# Mutating an antibody Fv against RecX

The target is the regulatory protein RecX from Enterobacterales.

Target sequence: MTYQELYQYAIFMLSRRDYGAVELQRRLARRIRESDREKETTTEEEHLANVMTQLLESQYLDDNRTVHSFFRSYLNKSYGPLRIRQELRAKGFPSEIIDNVLEETEVDWAELCKEVKEKKFGTQKPKDYKEKAKQIRYLQYRGFTSEYMSALF

Starting Fv, numbered sequentially along each chain: VH: QVQLVQSGAEVKKPGASVKVSCKASGYTSDLYFIHWVRQAPGQGLEWMGRIMMFLGRAKYAPRLQDRVTMTRDTSTSTVYMELSSLRSEDTAVYYCARKNIPGGLNQPQGFYWGQGTTVTVSS VL: DVVMTQSPLSLPVTLGQPASISCKSSQSLLTRGGNNRLNWFQQRPGQSPRRLIYKASNRDSGVPDRFSGSGSGTDFTLKISRVEAEDVGVYYCMQDRNVIWTFGQGTRLEIK

Every structure and every effect on binding described here comes from computation, not experiment.

## 1. Light T31S

Light T31, in CDR-L1, hydrogen-bonds to target E103 and rests against it. Predicted binding strength for the T31S variant is higher than for the starting design.

Serine keeps the hydrogen bond without the packing, and light N35 now lies against target E103. The hydroxyl seems sufficient here, and removing the methyl may give its neighbors room. This variant becomes the template, the design on which further mutations are made.

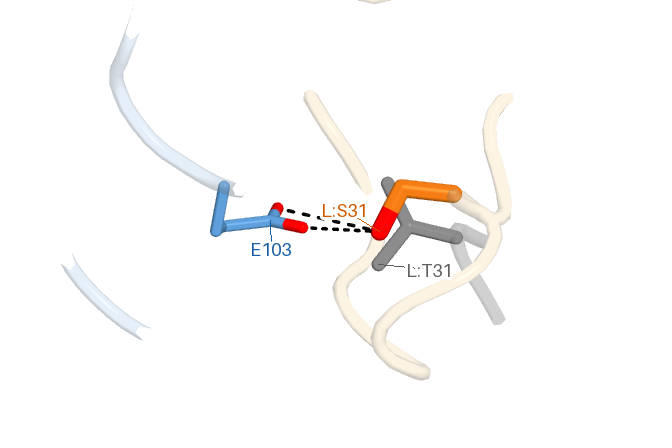
Light T31S beside target E103, with the old side chain gray, the new one orange and target residues blue. Each close-up shows one of several predicted models, with close polar atoms joined by dashes; only those that persist from model to model count as bonds in the text.

## 2. Light R37K

Light R37, also in CDR-L1, forms salt bridges with target E103 and E104. Once lysine takes its place, the Fv is predicted to bind far more loosely.

The variant has no reliable modelled pose, so its contacts are unknown. Lysine retains the charge, which suggests that spanning two carboxylates takes arginine's broad guanidinium group. The template keeps arginine.

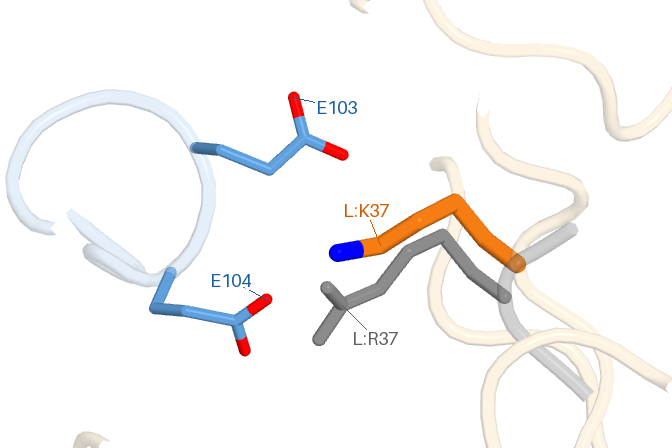
Light R37K with target E103 and E104.

## 3. Light S31G + light R32L

In CDR-L1, light S31 hydrogen-bonds to target E103, while light R32 lies against target E147 in a salt bridge. Compared with the template, this variant's computed binding is judged much worse.

Its placement on RecX is uncertain. Neither glycine nor leucine can make those polar side-chain contacts, a plausible cause, though their effects cannot be separated. Neither mutation is kept.

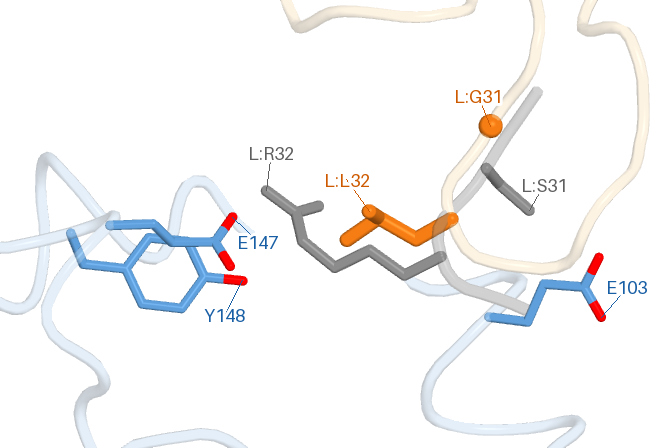
Light S31G + light R32L with target E103, E147 and Y148.

## 4. Heavy F33I + heavy F54L

Heavy F33 in CDR-H1 touches target E106 and V107, and heavy F54 in CDR-H2 touches target R72 and N76. Together, the mutations weaken predicted binding.

Heavy I33 retains only target E106, and heavy L54 only target R72. Heavy K99 gains salt bridges to target E104 and E106, while light D96 sits near the like-charged target E106. The smaller side chains probably cover too little surface, but either could be responsible. The template stands.

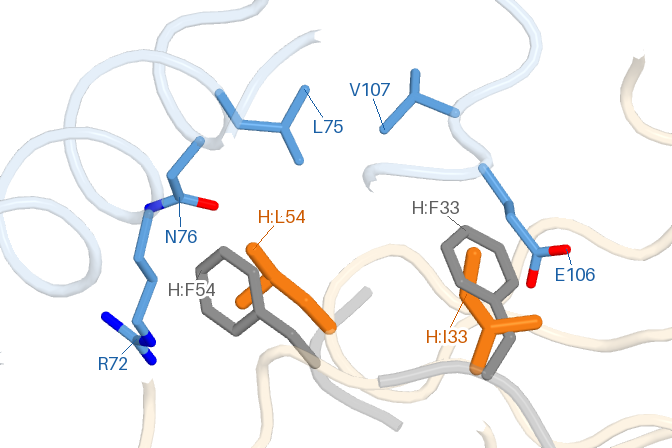
Heavy F33I + heavy F54L with target R72, L75, N76, E106 and V107.

## 5. Heavy G103E + light G33Y

Heavy G103 in CDR-H3 only grazes target N64, R65 and H68, and light G33 in CDR-L1 hardly reaches target E103. Relative to the template, the pair makes the Fv a better predicted binder.

Light Y33 spreads across target D99, L102 and E103, whereas heavy E103 makes only glancing contact. Heavy K99 also gains salt bridges to target E104 and E106. Added surface from the ring is a reasonable explanation, although this variant isolates neither mutation. Both enter the template.

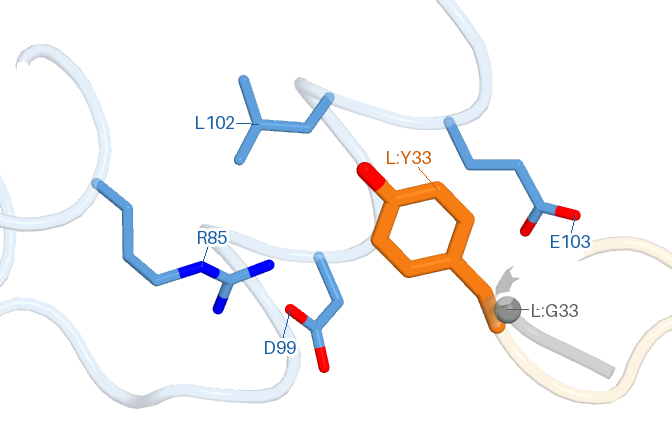
Light G33Y with target R85, D99, L102 and E103.

## 6. Heavy L55G + light V99R

Heavy L55 in CDR-H2 sits against target L75, and light V99 in CDR-L3 against target D108. The double change sharply decreases the Fv's modelled affinity.

Heavy G55 has no stable contact with RecX. Light R99 reaches target E106 and V107, hydrogen-bonding to the latter's backbone. These gains may fail to repay the lost hydrophobic contact between the leucines, or the bulky arginine may carry its own cost. Both mutations are dropped.

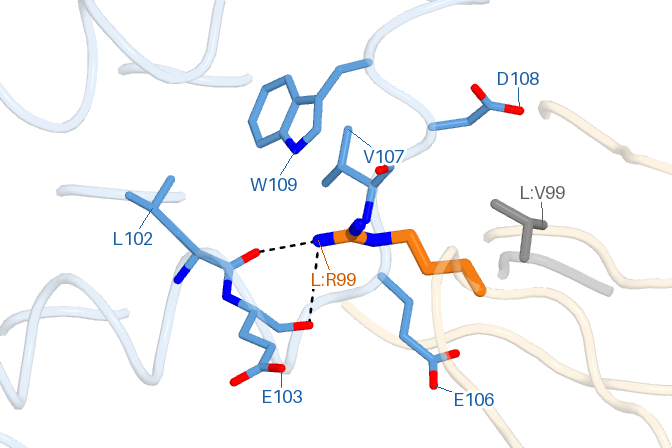
Light V99R with target L102, E103, E106, V107, D108 and W109.

## 7. Light Y33R

Light Y33 covers target D99, L102 and E103. With arginine there, computed binding strength is lower than for the template.

Light R33 adds a salt bridge to target D99 but loses target L102, and the bridge from heavy K99 to target E104 disappears. The new charge pair apparently cannot replace the ring's packing against a hydrophobic residue. Tyrosine stays.

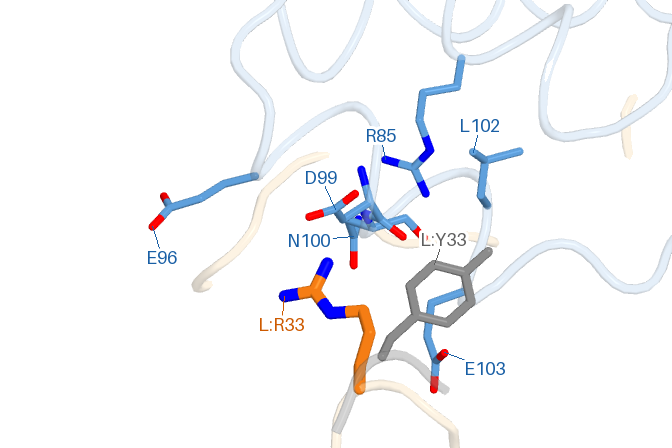
Light Y33R with target R85, E96, D99, N100, L102 and E103.

## 8. Light Y33T

The same tyrosine, lying over target D99, L102 and E103, now becomes threonine. With this mutation, the Fv is expected to hold RecX much more loosely.

No dependable pose emerges. Losing the ring may be only part of the cause, since earlier designs dock with glycine here. Threonine's branching near the backbone might also distort the loop. The template is unchanged.

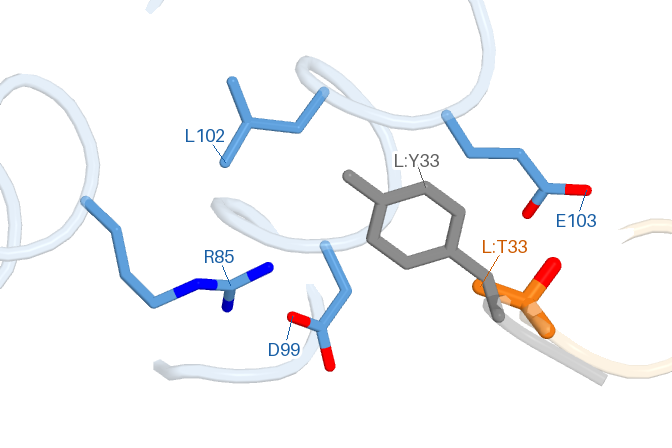
Light Y33T with target R85, D99, L102 and E103.

## 9. Light R37T

Light R37 rests on target E103 and pairs with the charges of both target E103 and E104. Against the template, the threonine variant's predicted binding is judged far worse.

The complex cannot be modelled with confidence. Threonine is short and neutral, and since lysine also fares badly, this position probably needs arginine's reach and shape as well as its charge. Arginine remains.

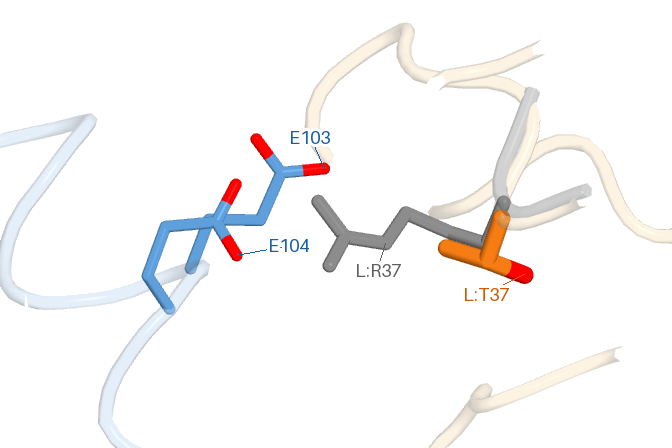
Light R37T, laid onto the earlier design's pose, with target E103 and E104.

## 10. Heavy F54V

In the current template, heavy F54 lies across target R72, L75 and N76. Valine here weakens modelled binding.

Heavy V54 reaches only target R72, just as leucine does in variant 4. A broad ring seems better able to span neighboring turns of this target helix. Phenylalanine is retained.

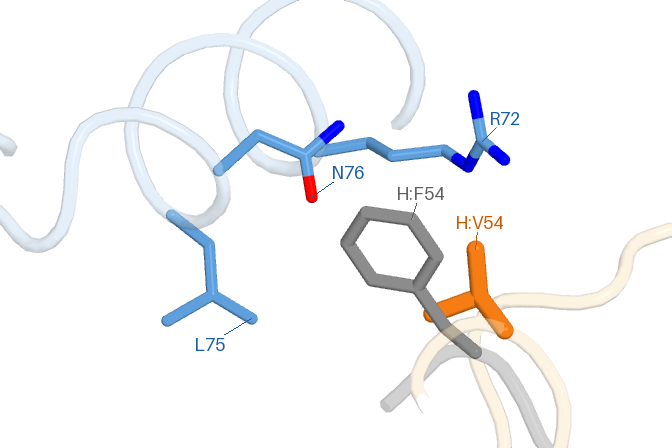
Heavy F54V with target R72, L75 and N76.

## 11. Heavy R50Y + light Y33I

Heavy R50 in CDR-H2 hydrogen-bonds to the backbone of target E106, and light Y33 contacts target D99, L102 and E103. Relative to the template, these mutations make the Fv a much poorer predicted binder.

There is no trustworthy pose to inspect. Isoleucine branches as threonine does, and the heavy mutation removes a positive charge beside an acidic loop, so either might hurt. Neither is carried forward.

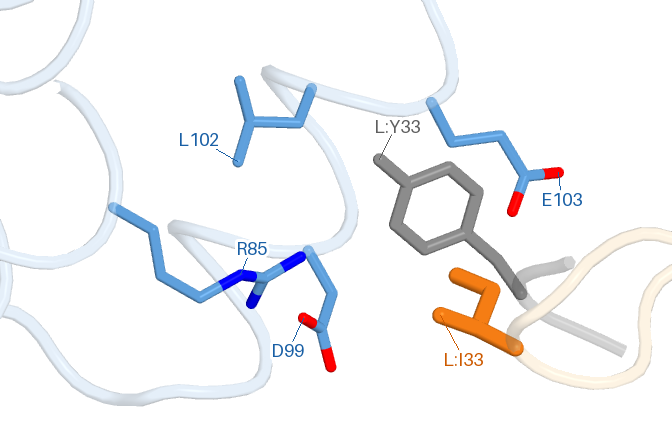
Light Y33I with target R85, D99, L102 and E103.

## 12. Heavy R57Y + light W101Y

Heavy R57 in CDR-H2 forms a salt bridge with target E115, and light W101 in CDR-L3 hydrogen-bonds to target E106. Changing both to tyrosine increases computed affinity.

Heavy Y57 lies along target E111, L112 and E115 and hydrogen-bonds to the last. Light Y101 preserves the bond to target E106. Heavy H35, K59 and K99 each lose a polar contact. Broader packing may outweigh those losses, though the smaller ring at light 101 could also contribute. Both mutations join the template.

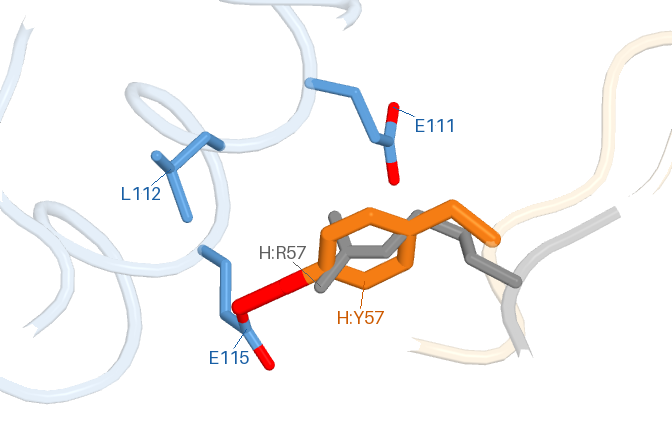
Heavy R57Y with target E111, L112 and E115.

## 13. Light Y101K

Light Y101 offers a hydrogen bond to target E106. Predicted binding strength for the lysine variant is higher than for the template.

Light K101 makes a salt bridge with that glutamate, and a positive charge likely suits this acidic loop better than a neutral donor. Contacts shift elsewhere too: heavy Y32 engages target H68 as heavy I101 leaves it. Lysine is carried forward.

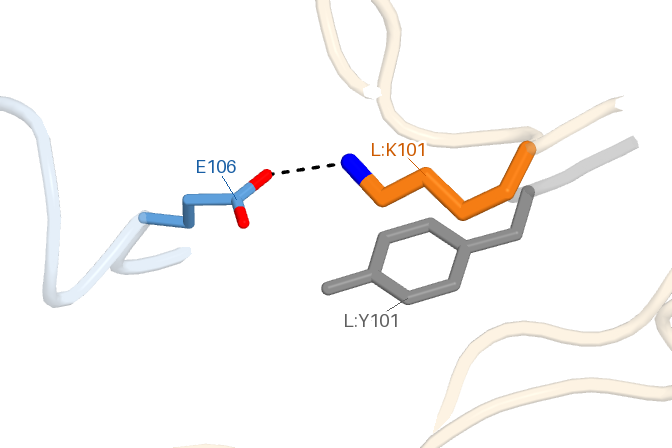
Light Y101K with target E106.

## 14. Light N98S

Light N98 in CDR-L3 only brushes target E106. With serine in its place, the Fv is predicted to bind about as before.

Light S98 makes no lasting contact, which suggests a peripheral position. The salt bridge from heavy K59 to target D108 is lost at no evident cost. The template keeps asparagine.

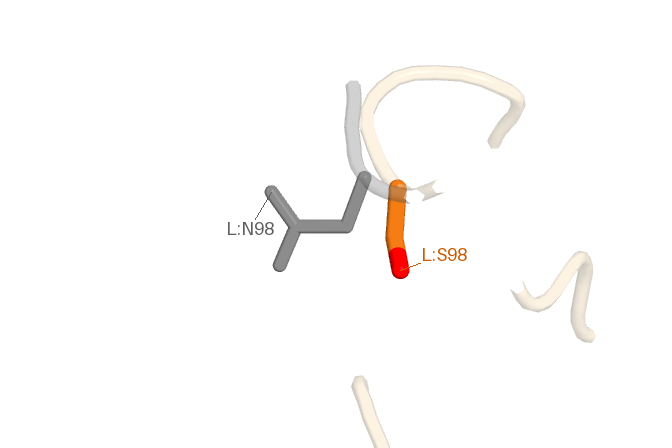
Light N98S, with no target residue close enough to be drawn.

## The final design and what RecX wants

Variant 13 is the best overall, with predicted binding far better than that of the starting design. It carries heavy R57Y + heavy G103E + light T31S + light G33Y + light W101K, and its interface is modelled with confidence.

Final Fv: VH: QVQLVQSGAEVKKPGASVKVSCKASGYTSDLYFIHWVRQAPGQGLEWMGRIMMFLGYAKYAPRLQDRVTMTRDTSTSTVYMELSSLRSEDTAVYYCARKNIPEGLNQPQGFYWGQGTTVTVSS VL: DVVMTQSPLSLPVTLGQPASISCKSSQSLLSRYGNNRLNWFQQRPGQSPRRLIYKASNRDSGVPDRFSGSGSGTDFTLKISRVEAEDVGVYYCMQDRNVIKTFGQGTRLEIK

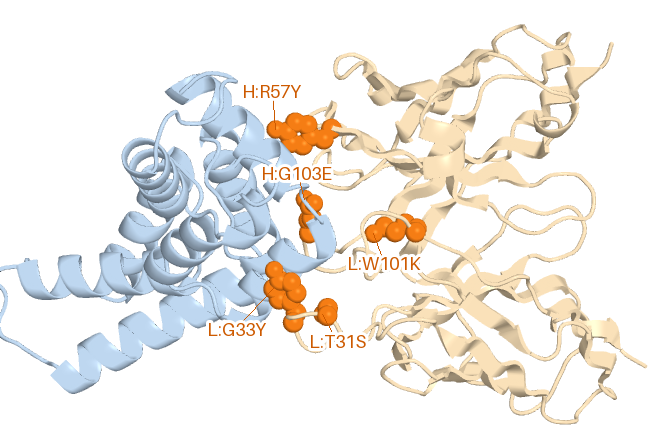
The whole final complex, with the target pale blue, the binder pale orange and side chains that differ from the start as orange spheres.

The predictions favor positive side chains facing target E103, E104 and E106, especially arginine at light 37 and lysine at light 101. Heavy R50, heavy K99 and light K55 add salt bridges to this acidic stretch, though none is tested alone. At light 31, serine's small hydroxyl-bearing side chain is preferred to threonine's.

Along the target's helices, they favor aromatic rings that reach a leucine and its polar neighbors: light Y33 at target L102, heavy F54 at target L75 and, on the evidence of a paired mutation only, heavy Y57 at target L112.

They argue against lysine or threonine at light 37, arginine or threonine at light 33, and smaller aliphatic residues at heavy 54. Paired mutations also suggest, less certainly, preserving light R32 and V99 and heavy F33, R50 and L55. Even on this acidic surface, a new salt bridge is not expected to help if it costs a well-placed ring.